# Reading the Interface Between a Minibinder and KhpA

Our target is the bacterial RNA-binding protein KhpA: MAEKTPAYQAFLEYVIKSLVDHPDDVRIERKIDEMGVLLSVRINQEDMGQVIGKGGATIKAIRNLVKIIGMKNRARVNLKLEEPVKKEGSGVEDLKI

We start from this 63-residue minibinder: QSRAELEKTVRKLAEVLAKRYGGSPEVRSYARRLRRMASGDASDDDILEFFEEMLKLAIRNRQ

In silico complex, binder last:
Amino acid sequence: MAEKTPAYQAFLEYVIKSLVDHPDDVRIERKIDEMGVLLSVRINQEDMGQVIGKGGATIKAIRNLVKIIGMKNRARVNLKLEEPVKKEGSGVEDLKI
Amino acid sequence: QSRAELEKTVRKLAEVLAKRYGGSPEVRSYARRLRRMASGDASDDDILEFFEEMLKLAIRNRQ
């Protein structure tokens, strides 16, 4: 049985990867609860500005797009852009190296 | 309504992509066509399908 990515998540992945310089760093996690679907996005720190945009206009547009696609698929979809994290991003690994 | 939000969203993202891929006439052409579809009477599904095609094209042009 092949795992099938929901349409709203697949669309989000295309959008984010089209906007970033580090597409291999894009991670999207999906969590489902009583509030609906939460898509948590992690991207390279250098790409945050491109995804957020001036005054947050780009991320707002992305959030709206995902909500619209979610509604067409009977899902309440929320988007969260996570802070960039490099596994204990406090620099512990960097200090050892 | 939902259509107005879709149009606003599509116009913004098409602008962002056209600027980022400005060296690609194909991406710019798709962005212009997408904005026309969104402000015209194309269905929401047709707009989203075309937008997905534009996104795939943009990604290929980066490589």

The site on KhpA is mostly helical. Its hydrophobic surface includes Phe11, Tyr14, Val15, Ala61, Leu65 and Ile68, bordered by Lys72 and a loop carrying Val20 and Asp21. The binder meets it with helices 1 and 3.

All structures and effects on binding here are computed rather than measured, reflecting how a structure prediction model judges the interface. Each mutant is compared with the parent sequence, the best design so far, and only improvements are carried forward.

## 1. L13F, F51K, K56E, R62M

Binder Leu13 touches target Ala61, Ile62 and Leu65; Phe51 meets target Phe11 and Leu65; Lys56 meets target Tyr14; and Arg62 reaches target Lys17, Val20 and Pro23. What happens when all four change?

Prediction: The mutant is a far poorer predicted binder, with no reliable placement. Burying lysine among hydrophobic residues may contribute, but no substitution is isolated.

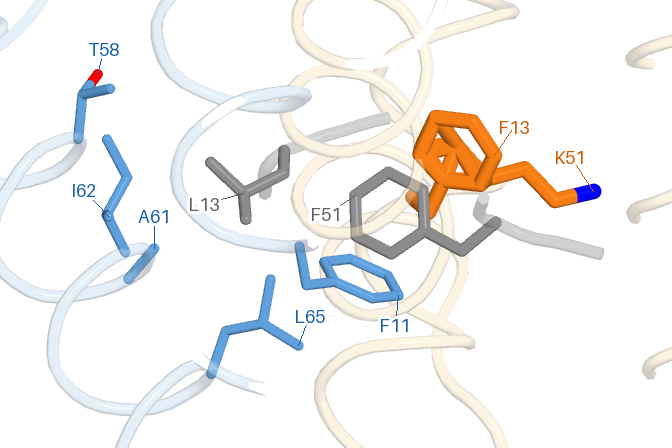
L13F and F51K near target Phe11, Ile62 and Leu65, with old side chains gray, new ones orange and target residues blue. Only one of the repeated predictions is pictured each time, with dashes for its possible hydrogen bonds; the text follows the consensus of the predictions, so the two can differ.

## 2. R62Q

Binder Arg62 hydrogen-bonds to the target backbone at Lys17 and Val20 and rests against Pro23. What does glutamine do here?

Prediction: It gives a far poorer predicted binder that the model cannot confidently place. In this sequence, the shorter, neutral side chain may anchor the end of helix 3 less securely.

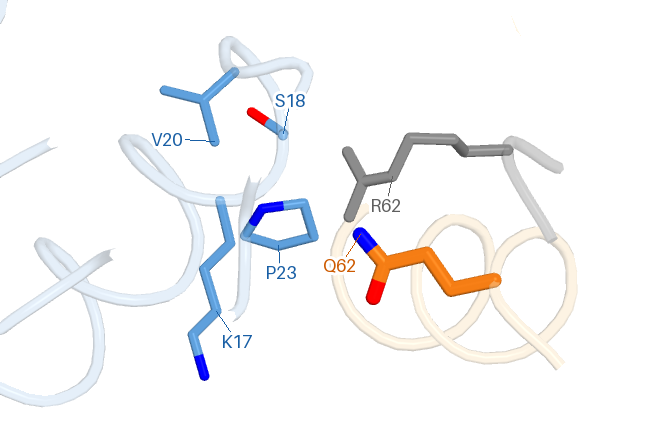
R62Q beside target Lys17, Val20 and Pro23.

## 3. L17V, Y21W, D45Q, R62G

Binder Leu17 touches target Ser18 and Leu19, Tyr21 and Arg62 hydrogen-bond to the target backbone, and Asp45 forms a salt bridge with target Lys72. How does replacing them play out?

Prediction: We get a much poorer predicted binder. Binder Val17 and Trp21 only graze the target, while Gln45 and Gly62 make no lasting contact. Losing several polar anchors together probably matters.

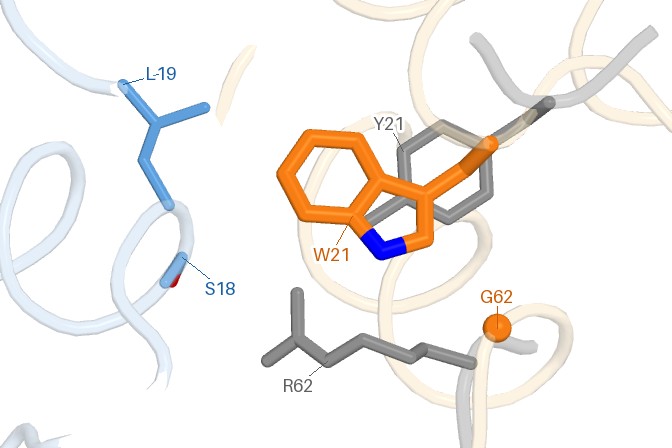
R62G and Y21W with target Ser18 and Leu19.

## 4. F51M

Binder Phe51 lies against target Phe11 and Leu65. What if its ring becomes a flexible chain?

Prediction: This is a far poorer predicted binder. Met51 keeps only target Phe11, and binder Leu13 and Leu17 lose contacts too. In this background, the ring may help seat helix 1.

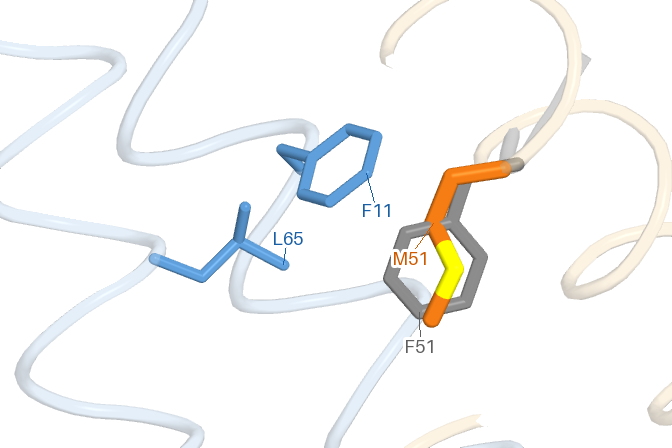
F51M with target Phe11 and Leu65.

## 5. R62W

Return to binder Arg62, bonded to the backbone of target Lys17 and Val20. How does tryptophan compare?

Prediction: Tryptophan makes a much poorer predicted binder, and its position on KhpA is uncertain. A rigid ring with a single donor probably cannot reproduce those hydrogen bonds.

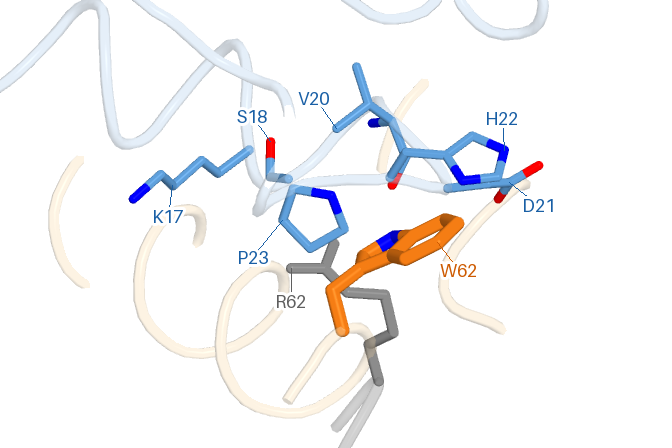
R62W near target Lys17, Val20 and Pro23.

## 6. E52V

Binder Glu52 leans on target Phe11 and Tyr14. What does valine offer these rings?

Prediction: The result is a poorer predicted binder. Val52 touches target Phe11 but misses Tyr14, and binder Leu13 loses target Leu65. Reach may count for more than hydrophobicity here.

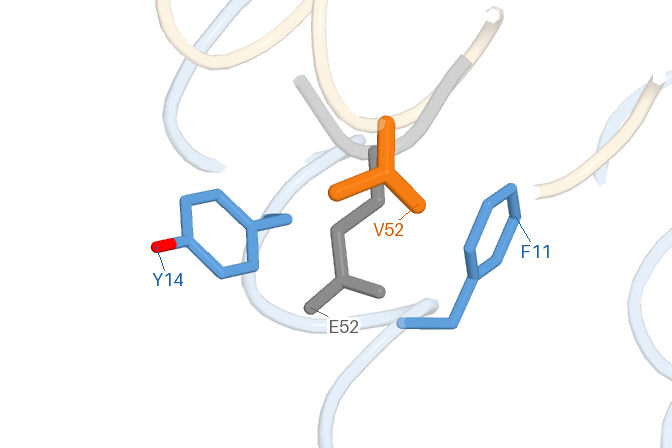
E52V beside target Phe11 and Tyr14.

## 7. K12E, E52I, L55N, R62E

Binder Lys12 touches target Ala57 and Ala61, Glu52 and Leu55 share target Phe11 and Tyr14, and Arg62 bonds to the target backbone. What follows from these four substitutions?

Prediction: A far poorer predicted binder emerges, without a dependable pose. Glutamate cannot donate hydrogen bonds to backbone carbonyls, and asparagine may suit the aromatic patch badly, though we cannot separate the effects.

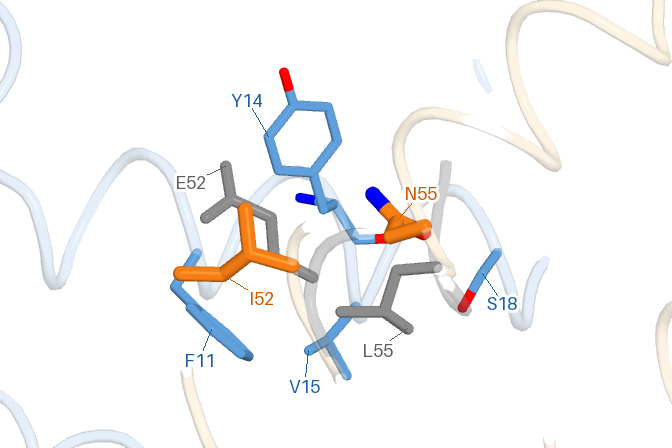
L55N and E52I with target Phe11, Tyr14 and Val15.

## 8. R62N

Asparagine, like arginine, donates hydrogen bonds. How does it fare in place of binder Arg62, facing target Lys17 and Val20?

Prediction: The mutant is a far poorer predicted binder and finds no convincing placement. Asparagine is probably too short to reach that backbone.

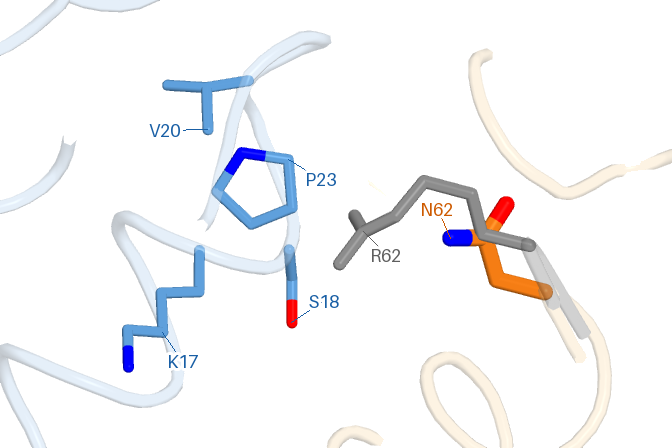
R62N near target Lys17, Val20 and Pro23.

## 9. L6V

Binder Leu6 sits against target Ile68. What comes of removing one carbon and moving the branch?

Prediction: Valine yields a much poorer predicted binder. It still touches target Ile68, while binder Leu48 loses target Ile69. These contacts do not readily explain so large a change.

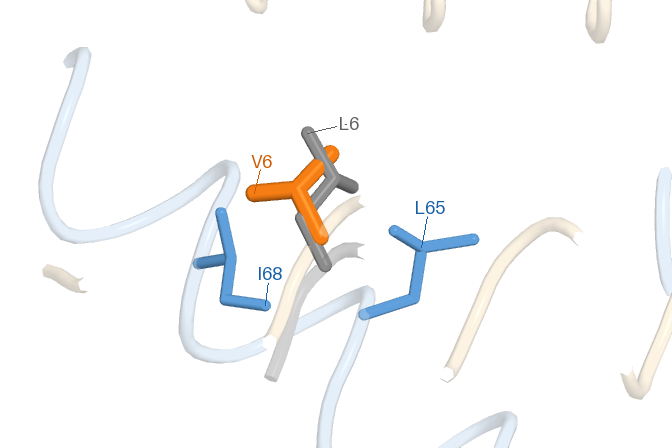
L6V with target Leu65 and Ile68.

## 10. T9S

Binder Thr9 contacts target Ala61 and Leu65. What comes of removing its methyl group?

Prediction: Serine gives a better predicted binder, and T9S enters the parent sequence. Ser9 keeps both contacts and adds a hydrogen bond to target Asn64, perhaps because its hydroxyl turns more freely. Binder Val10 now meets target Leu65, although binder Leu48 and Glu52 leave target Phe11.

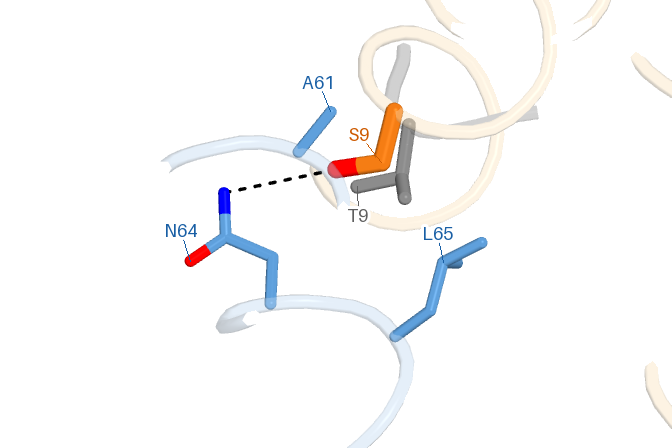
T9S among target Ala61, Asn64 and Leu65.

## 11. E5D, L6V, L48K, F51H

Binder Glu5 grazes target Ile68, where binder Leu6 also rests. Leu48 covers target Ile69 and Lys72, and Phe51 covers target Phe11 and Leu65. How does the interface respond?

Prediction: This mutant is a far poorer predicted binder. The pose shifts, leaving binder Asp5 and Lys48 without stable partners and His51 just brushing target Ala10. New contacts form elsewhere, but the salt bridge to target Lys72 breaks. Added polarity against a hydrophobic surface is one plausible cause.

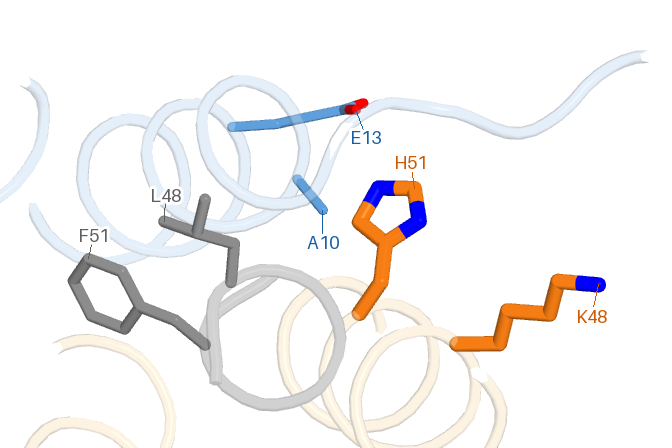
F51H and L48K with target Ala10 and Glu13.

## 12. L55F

Binder Leu55 nestles among target Phe11, Tyr14 and Val15. What does an aromatic ring do there?

Prediction: It produces a much poorer predicted binder. Phe55 meets target Ser18 instead, and binder Ile59 loses target Tyr14 and Lys17. The ring appears not to fit the space that leucine fills.

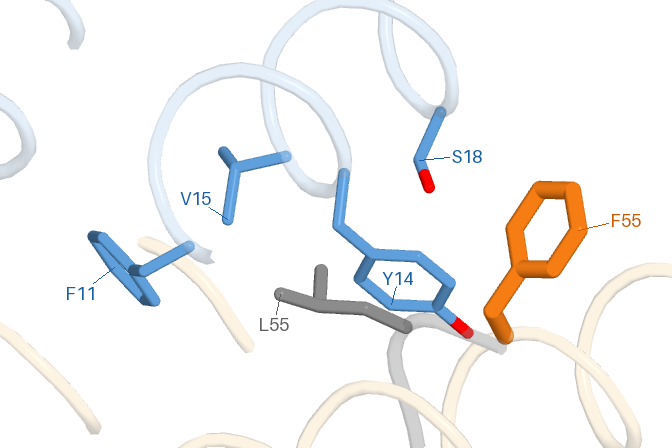
L55F with target Phe11, Tyr14, Val15 and Ser18.

## 13. E5T, K12L, F51M, R62Q

In the parent sequence, Glu5 brushes target Ile68, Lys12 touches target Ala57 and Ala61, and Phe51 meets target Phe11 and Leu65. Arg62 bonds to the target backbone at Val20 and touches Pro23. What do you expect from this combination?

Prediction: It is a better predicted binder and becomes the parent sequence. Thr5 contacts target Asn64, Leu12 keeps target Ala57, and Met51 reaches both target Phe11 and Leu65. Gln62 hydrogen-bonds to the target backbone at Lys17 and Val20, while binder Leu17 loses target Leu19.

F51M and R62Q each do badly alone in the starting design, so context seems to matter. Ser9, the accompanying substitutions or the pairing itself could make the difference.

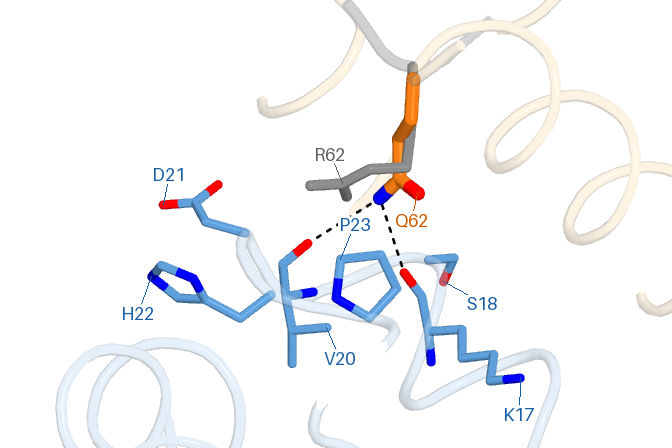
R62Q alongside target Lys17, Val20 and Pro23.

## 14. Y21N, L48T, E52L, Q62L

Binder Tyr21 and Gln62 hydrogen-bond to the target backbone, Leu48 touches target Ile69 and Lys72, and Glu52 touches target Tyr14. Where do these substitutions take us?

Prediction: They lead to a far poorer predicted binder. Thr48 retains target Lys72, the other three make no persistent contact, and binder Lys56 and Ile59 also lose packing. The missing backbone hydrogen bonds probably contribute.

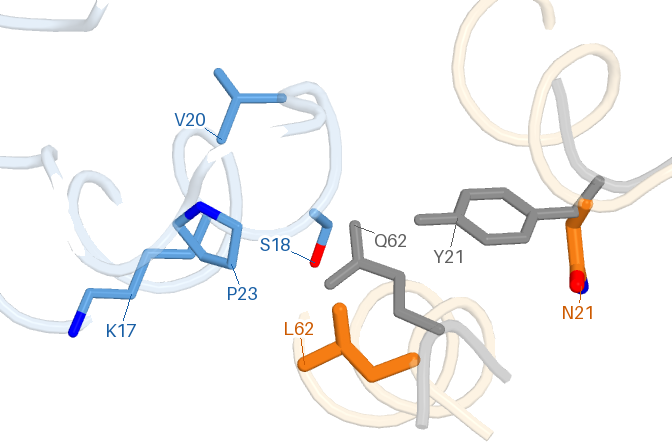
Q62L and Y21N near target Lys17, Ser18 and Val20.

## 15. S2T, V16N, K56F, Q62M

Binder Ser2 skims target Ile68 and Met71, and Val16 skims target Leu19 and Thr58. Lys56 rests on target Tyr14, and Gln62 bonds to the target backbone. What happens now?

Prediction: We obtain a much poorer predicted binder whose placement is unresolved. Methionine lacks glutamine's donor group, a possible cause, though the other substitutions may share the blame.

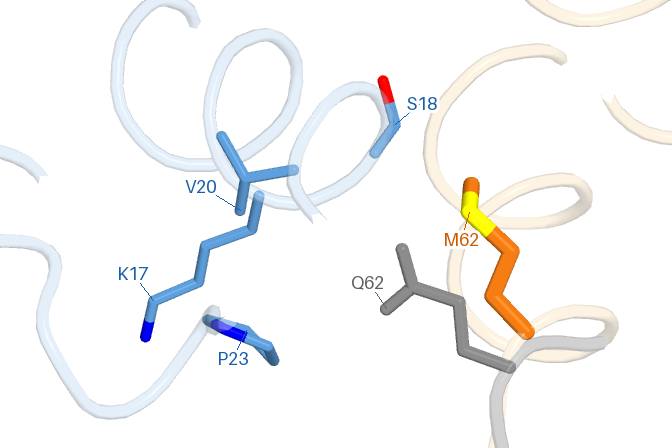
Q62M beside target Lys17, Val20 and Pro23.

## 16. L55A

Binder Leu55 still contacts target Phe11, Tyr14 and Val15. What if we make it smaller?

Prediction: Alanine makes a far poorer predicted binder. Ala55 has no consistent contact, although binder Leu12 gains target Ala61 and binder Leu17 regains target Leu19. Those gains apparently cannot offset the lost hydrophobic packing.

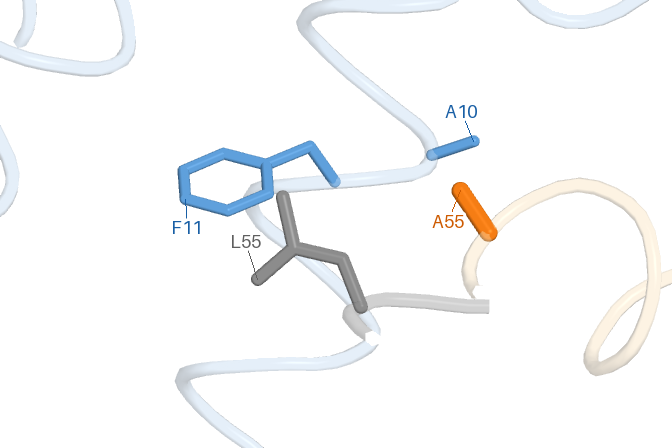
L55A with target Ala10 and Phe11.

## What does KhpA want from a binder?

The best design is mutant 13, a far better predicted binder than the start, with a confidently modelled interface. It carries E5T, T9S, K12L, F51M and R62Q: QSRATLEKSVRLLAEVLAKRYGGSPEVRSYARRLRRMASGDASDDDILEFMEEMLKLAIRNQQ

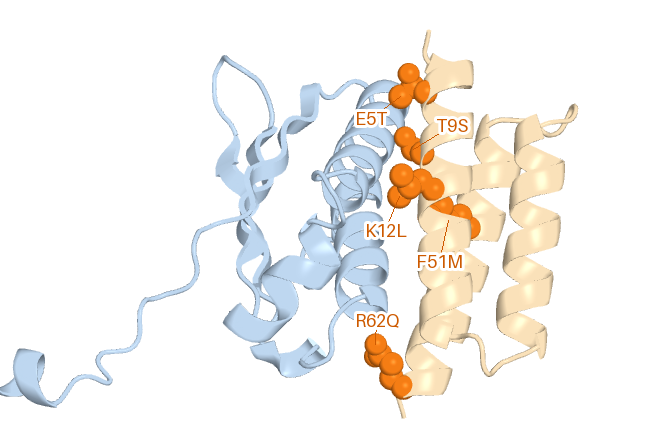
The final complex, with the target pale blue, the binder pale orange and side chains that differ from the start as orange spheres.

The predictions favor a closely fitted hydrophobic center. Binder position 55 prefers leucine against target Phe11, Tyr14 and Val15, over either phenylalanine or alanine. Position 51 takes phenylalanine or, depending on context, methionine. Binder Leu6 and Glu52 each fare better than valine. The binder's Leu13, Leu48 and Ile59 supply further packing, though none is tested alone.

Around that center, the predictions favor polar anchors: serine at binder position 9 for target Asn64, and a long, flexible hydrogen-bond donor at position 62 for the backbone of target Lys17 and Val20. Arginine fills that role at the start, and glutamine does in the final combination. The best design also retains the backbone hydrogen bonds of binder Arg20 and Tyr21, and the salt bridges from binder Arg20 and Asp45 to target Asp21 and Lys72, respectively.

The predictions argue against short or aromatic side chains at binder position 62. Less certainly, because the evidence comes from combined substitutions, they also discourage side chains without a donor there and polar residues at 48, 51 and 55. Judge each substitution in its own background, since one that is disfavored alone can still belong to a better predicted binder.